Designing a minibinder against a Bacillota superoxide dismutase

The binder covers a mostly helical surface of a superoxide dismutase from Bacillota. The patch runs along the C-terminal region of the target and takes in a short neighbouring segment, with nonpolar side chains in the middle and charged ones at either end. All structures and binding effects here are model predictions, and none is an experimental finding.

Target sequence: MSNSYPFDLMVLPYDYSALQPSVSKTTLEFHHDKHHQTYVNNLNAALEGGSKEFRKKNLEELLSSLDKLPTEIATAVTNNGGGVFNHNFYFEALALEGSTVPTKKFEDAIVVAFGSFENFLAELKKAALAQFGSGWAWLAVDADAKLKIVRTLNQETPLKDGLKPLLTIDVWEHAYYLDYQNRRADYIDAYFKIVNWEVVSKRHAISMFSTFSNAVNLEEAQ

Starting binder, 64 residues: RKIKAYSKELNLQGYVRLKPGATDERVERVMEMMRKELPFVDEIEEVDEDEEEDEDVPRVNVEV

Predicted starting complex, target first:
Amino acid sequence: MSNSYPFDLMVLPYDYSALQPSVSKTTLEFHHDKHHQTYVNNLNAALEGGSKEFRKKNLEELLSSLDKLPTEIATAVTNNGGGVFNHNFYFEALALEGSTVPTKKFEDAIVVAFGSFENFLAELKKAALAQFGSGWAWLAVDADAKLKIVRTLNQETPLKDGLKPLLTIDVWEHAYYLDYQNRRADYIDAYFKIVNWEVVSKRHAISMFSTFSNAVNLEEAQ
Amino acid sequence: RKIKAYSKELNLQGYVRLKPGATDERVERVMEMMRKELPFVDEIEEVDEDEEEDEDVPRVNVEV
């Protein structure tokens, strides 16, 4: 998968039928092969029309410095770059139902932050249900290494707010309407069964390394 | 001076590089902080600055 322009559609790390019954093969065919692919095509088109400087940036670099984009491509890169990032992030953290568990250390961090893993899932579900219109609910880490649940509208990402995302759930209707129609709550419950907790646990560990210099700085300042 | 951290469960390696001139005391203090702040790590050891990172194991690099 390309790290910069021209970006490619990610290859799913599982068979199109692998997430059933939580997410149907038909939903994955449209969600990945049509919706995700369209974001990739539109992102590449926006960058083709812009200067070569921006074609060398990876997706996170583009999305972390949106204010540096030329006006001519800023909206298209924001929307379609966000669409590519969000769907890569979402699909990467799915797995066959019951095939993964969180690490002990990630589970412990969740308990500290939310009281219990059950409370964490309840709070994430509440955020996903409360997202009015198209968007995403996220578990993310802030600069102080604190776990937070946030929501984003449309294809916005938490990267613009300096957050390090760990997990996201897509609540655009294209993610669930073929399988669940208006029953977003049922979709969210089913989504929890197919989260790849190994991927999420590793993302958390990487985020703790990334913030470790802050811990050293704080200790030495005291 | 460079400290390697490894998580067996996650198959994840991390490298913490100290700014030039780090004393033995600072290295030990940083290693103690790594044990406290990075509890998912199983192995922490100082390694040679020339030691190449295993490209087959995902890695994170930080300077302190």

At the start, the binder's strands, helix and loops gather around target F209 and F212, while binder R26 and R29 form salt bridges with target E220. Every mutation is in the binder, and each trial is made on and compared with the working design, the best one so far.

1. Would the V60L variant be predicted to bind better or worse than the working design? Prediction: Worse, so V60 stays. In the binder's fourth strand, both valine and leucine rest against target I206 and F209. Binder V41 loses F209, while V16 gains it and P39 adds a backbone hydrogen bond to target K105. The longer leucine may unsettle packing that already fits.

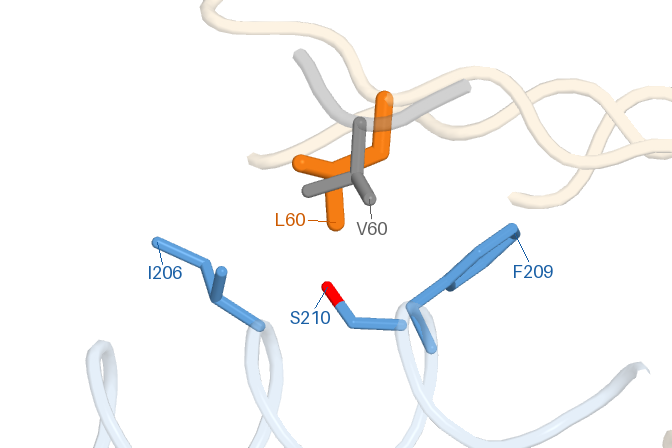
V60L beside target I206, F209 and S210, with the old side chain gray, the new one orange and the target's residues blue. The close-ups each come from a single predicted structure, whose polar contacts are dashed; the discussion ignores those that don't recur across predictions.

2. After V16A, R26A, V60T and E63R, does predicted binding go down? Prediction: Yes, steeply, and the set is dropped. No reliable bound structure emerges. Originally, strand residues V16 and V60 cover target F212, I206 and F209, helix residue R26 pairs with target E220, and E63 grazes target S213. Losing nonpolar surface is a plausible cause, but no single mutation can be blamed.

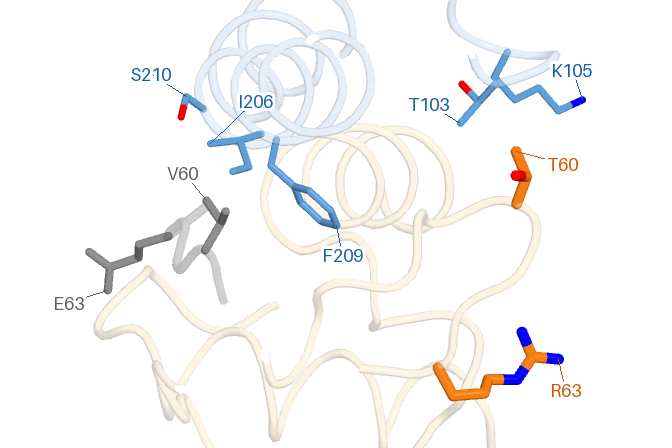
V60T and E63R laid onto the earlier design's pose, near target I206, F209 and S210.

3. Is the combination of N11Y, E37D, V41A and V62I a predicted gain in affinity? Prediction: No, it greatly reduces affinity and is discarded. Strand residue 11 only brushes target K202 either way. The shorter D37 in the helix loses target A215, and loop residue A41 loses F209. Strand residue I62 adds F212 and S213 to its F209 contact, so broader contact at one position does not ensure a better design.

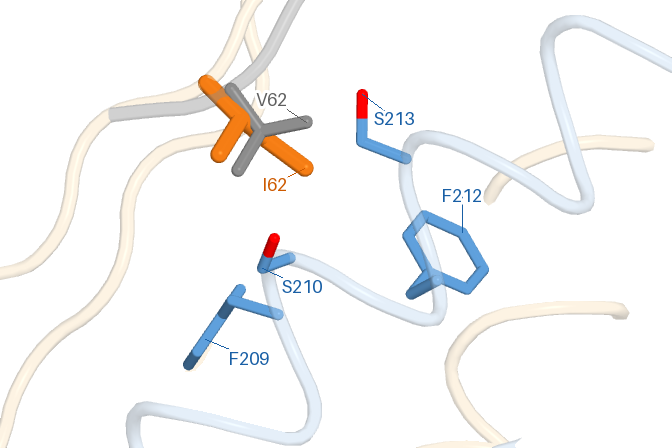
V62I with target F209, S210, F212 and S213.

4. How would predicted binding shift if the binder took on M33K? Prediction: It would probably strengthen, and K33 enters the working design. In the binder's helix, methionine lies against target F212, A215, V216 and E219. Lysine keeps F212 with its hydrocarbon stem and forms a salt bridge with E219. Binder E63 also gains backbone hydrogen bonds to target S213 and N217. Either change could contribute.

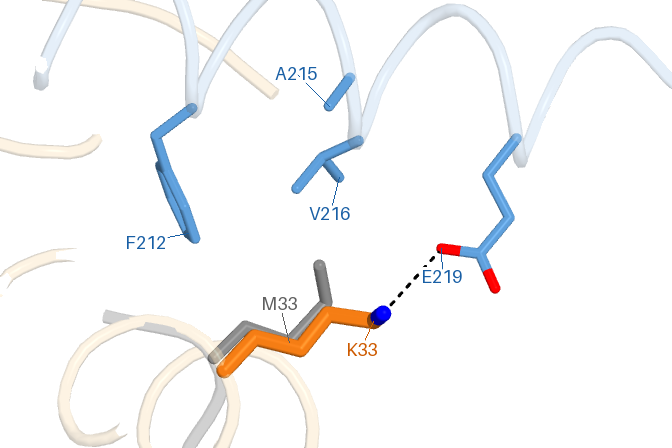
M33K with target F212, A215, V216 and E219.

5. Would the Q13E variant be expected to bind better or worse? Prediction: About the same, so Q13 remains. Neither side chain at this second-strand position makes lasting contact with the target, which probably explains why the added charge matters little.

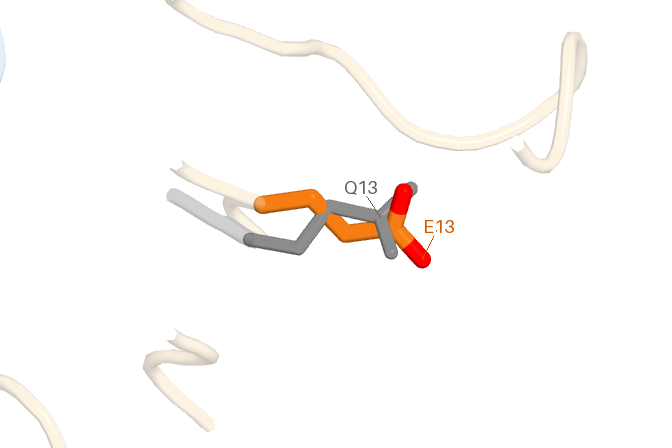
Q13E, with no target residue close enough to be drawn.

6. With L10R, R26Y, E63W and V64M, does predicted binding fall? Prediction: Yes, sharply, and none is kept. The variant cannot be placed on the target with confidence. Beforehand, loop residue L10 touches target T103, S201 and K202, R26 pairs with E220, and the strand-end residues E63 and V64 engage S213, N217 and V216. Arginine near target K202 could be repelled, and tryptophan could crowd the strand, but these effects are not separated.

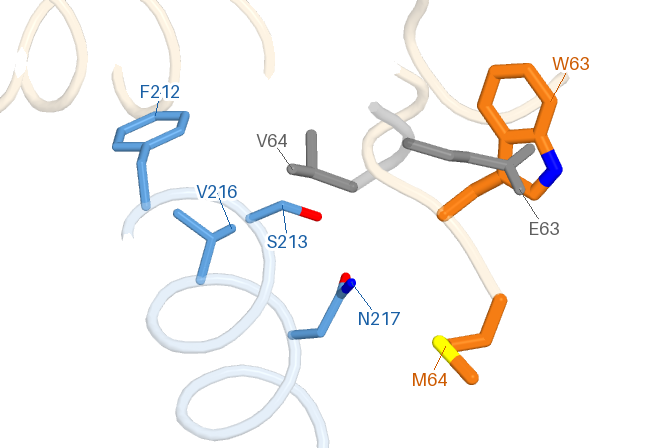
V64M and E63W laid onto the earlier design's pose, near target F212, S213, V216 and N217.

7. Is R26Y alone a predicted gain-of-affinity mutation? Prediction: No, affinity is essentially unchanged, and R26 stays. Tyrosine at this helix position still leans on target E220 but cannot form arginine's salt bridge. That bridge seems dispensable here, and R26Y by itself does not account for trial 6.

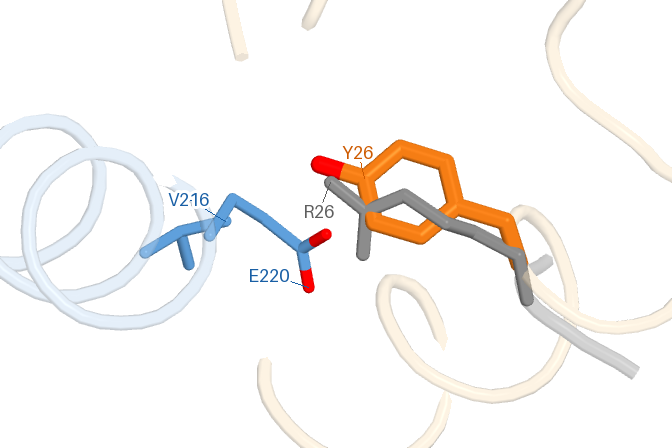
R26Y beside target V216 and E220.

8. How would E37L shift predicted binding? Prediction: It would likely weaken, so E37 is retained. Near the end of the binder's helix, glutamate and leucine both touch target F212. Leucine is more hydrophobic but finds no new partner, and its branched shape may fit this spot poorly.

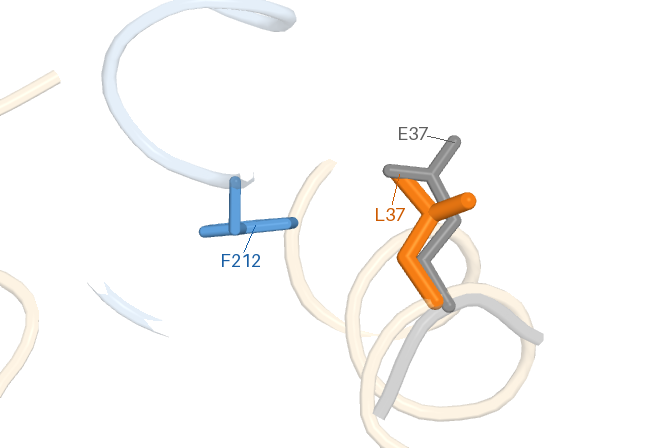
E37L beside target F212.

9. Would the E37Q variant be predicted to bind better or worse? Prediction: Neither, and the working design is unchanged. Glutamine preserves glutamate's length and its contact with target F212, although binder P39 slips away from target K105. The negative charge at 37 appears to matter little.

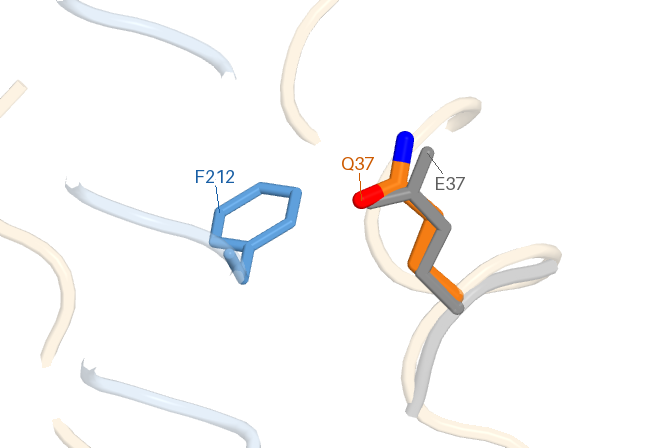
E37Q beside target F212.

10. After V30A, is binding expected to drop? Prediction: Yes, by a wide margin, so V30 stays. Valine in the binder's helix sits against target F212, and with alanine no dependable complex is modelled. Removing two methyl groups may leave a gap beside the ring or loosen the binder's own core. This time a single mutation is responsible.

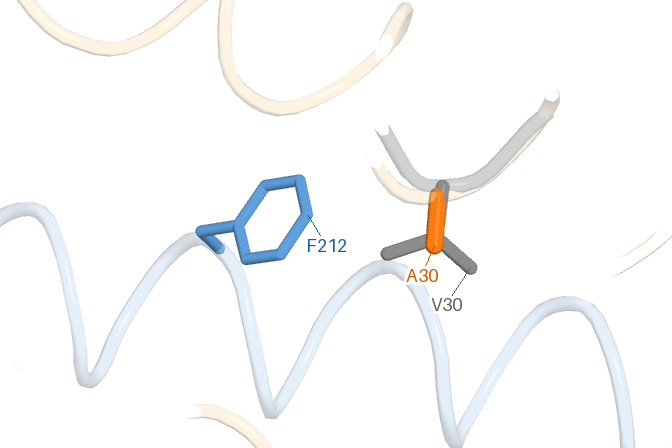
V30A laid onto the earlier design's pose, beside target F212.

11. Do A5G, L10M, V30I and L38R together raise predicted affinity? Prediction: No, they lower it greatly and are set aside. Strand residue G5 retains only a faint contact with target F209, M10 adds A205, and I30 keeps F212. Loop residue R38 gains hydrogen bonds to target M208 and T211 but gives up F209, as does binder V62, though L12 gains it. A charge among nonpolar groups may be costly, but the four mutations are not tested separately.

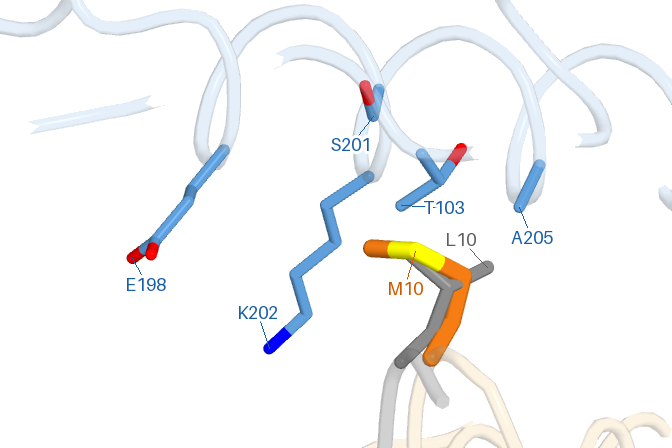
L10M with target T103, E198, S201, K202 and A205.

12. How would predicted binding respond to E37M? Prediction: It would probably strengthen, and M37 joins the working design. Glutamate touches only target F212, whereas methionine spans T211, F212 and A215. Binder K33 also gains A215, while V30 loses F212 and P39 loses K105. Given the leucine and glutamine results, the benefit seems to require a side chain that is long and unbranched as well as nonpolar.

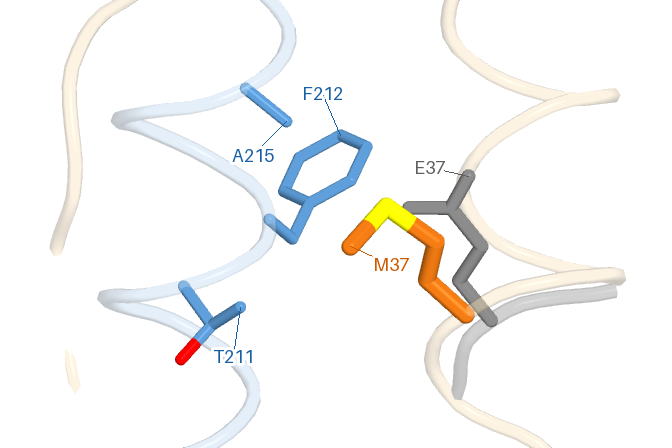
E37M with target T211, F212 and A215.

13. Would the E9T variant be expected to bind better or worse? Prediction: Worse, so E9 stays. From a binder loop, glutamate rests on target T103 and hydrogen-bonds to the backbone of K104. Threonine holds neither contact, probably because it is too short.

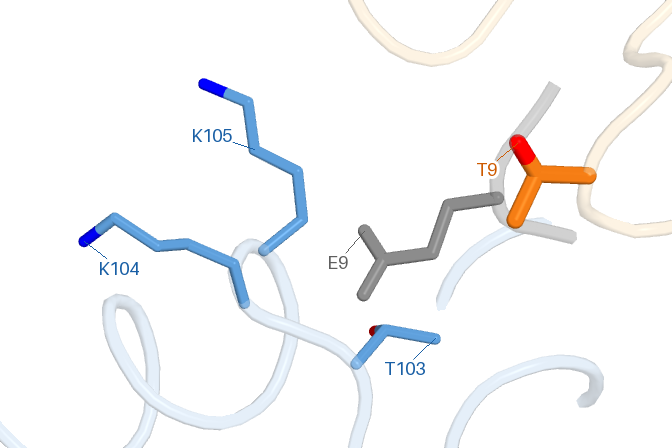
E9T near target T103, K104 and K105.

14. With A5S, does predicted binding decline? Prediction: No, it stays level, and A5 is retained. Alanine in the first strand touches target F209, while the more polar serine only skims it. This contact seems to contribute little.

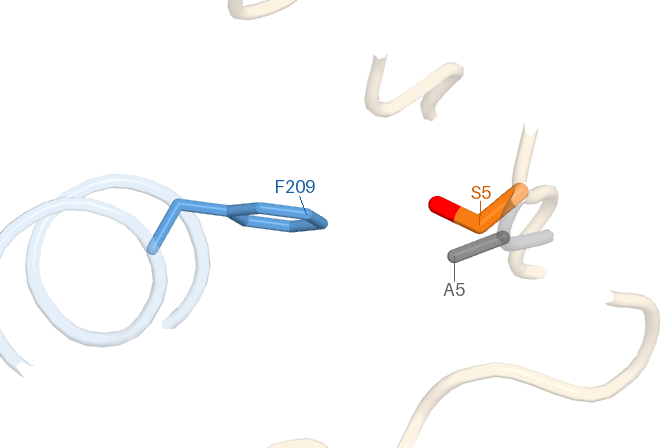
A5S beside target F209.

15. Is the set L10Y, K33I, P58E and E63N a predicted gain in affinity? Prediction: Yes, affinity improves, and all four are carried forward. Y10 keeps leucine's contacts, reaches target A205 and adds a hydrogen bond to T103. Loop residue 58, barely in contact as proline, now lies against target K202 and I206 and forms a salt bridge with K202.

I33 keeps target F212 and V216 but loses A215 and the E219 salt bridge, while binder R26 gains a bridge to E219. N63 keeps the backbone hydrogen bond to S213 and loses the one to N217. The new contacts around K202 are a plausible source of the gain, though no mutation can be credited individually.

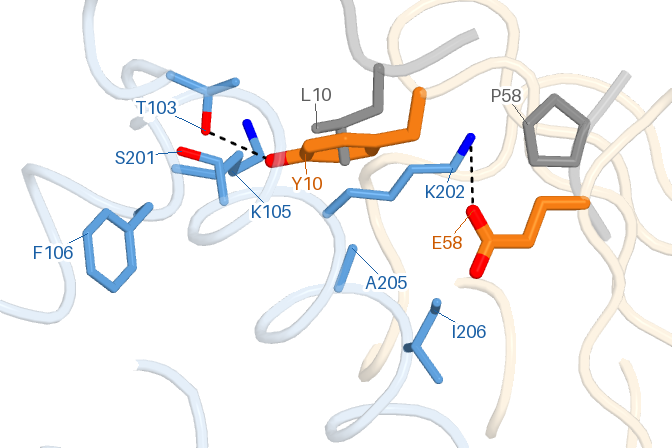
L10Y and P58E with target T103, S201, K202, A205 and I206.

16. How would predicted binding shift with Y10D, R29Q, L38F and V64F? Prediction: It would likely weaken drastically, and the set is dropped. No credible binding position is found. The mutations remove tyrosine's ring from target T103 and K202, and the charge with which helix residue R29 pairs with target E219. They also put bulky rings where L38 meets M208, F209 and F212 and where V64 meets S213 and V216. Lost contacts and crowding may both contribute.

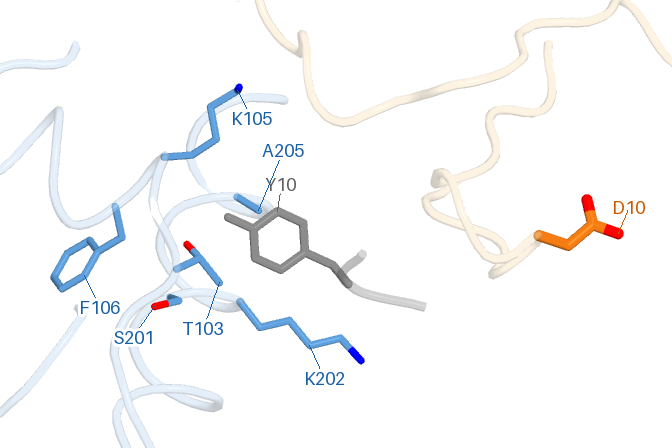
Y10D laid onto the earlier design's pose, near target T103, S201, K202 and A205.

17. Would the I33M variant be predicted to bind better or worse? Prediction: About the same, so I33 stays. Isoleucine touches target F212 and V216, while methionine trades F212 for A215 and E219. This helix position seems to accept either packing arrangement.

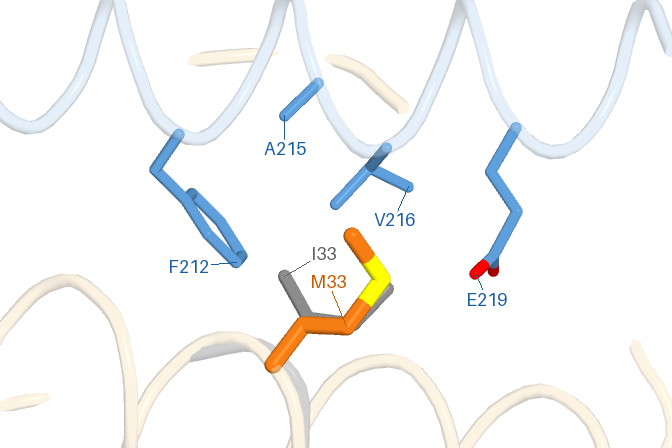
I33M with target F212, A215, V216 and E219.

The best design overall comes from trial 15 and differs from the start by L10Y, M33I, E37M, P58E and E63N. It is predicted to bind far better than the starting binder, with a confidently modelled interface.

Final binder: RKIKAYSKEYNLQGYVRLKPGATDERVERVMEIMRKMLPFVDEIEEVDEDEEEDEDVERVNVNV

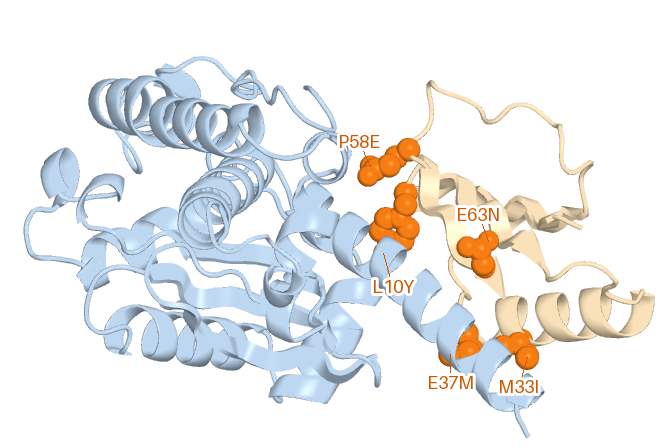
The whole final complex, with the target pale blue, the binder pale orange and the side chains that differ from the start as orange spheres.

The predictions favor closely fitted nonpolar side chains over the middle of the target's patch. Binder V16, V30, I33, M34, M37 and L38 surround target F212, while L38, F40, V60 and V62 cover F209. Single mutations support valine over alanine at 30, valine over leucine at 60, and methionine at 37. Position 33 is more flexible: lysine helps early on, and isoleucine and methionine perform alike later.

At the edges, the predictions favor side chains that reach polar partners. Glutamate at binder 9 is preferred to threonine beside target T103. Y10 and E58 engage the area around target K202, although their support comes from a combined trial. Binder K19, R26 and R29 meet acidic target E219 and E220, though arginine at 26 appears replaceable.

The changes to avoid are shrinking binder residue 30, shortening residue 9, and putting leucine at 37 or 60. On the weaker evidence of combined trials, the predictions also disfavor a charge at 10, and a charge or bulky ring at 38.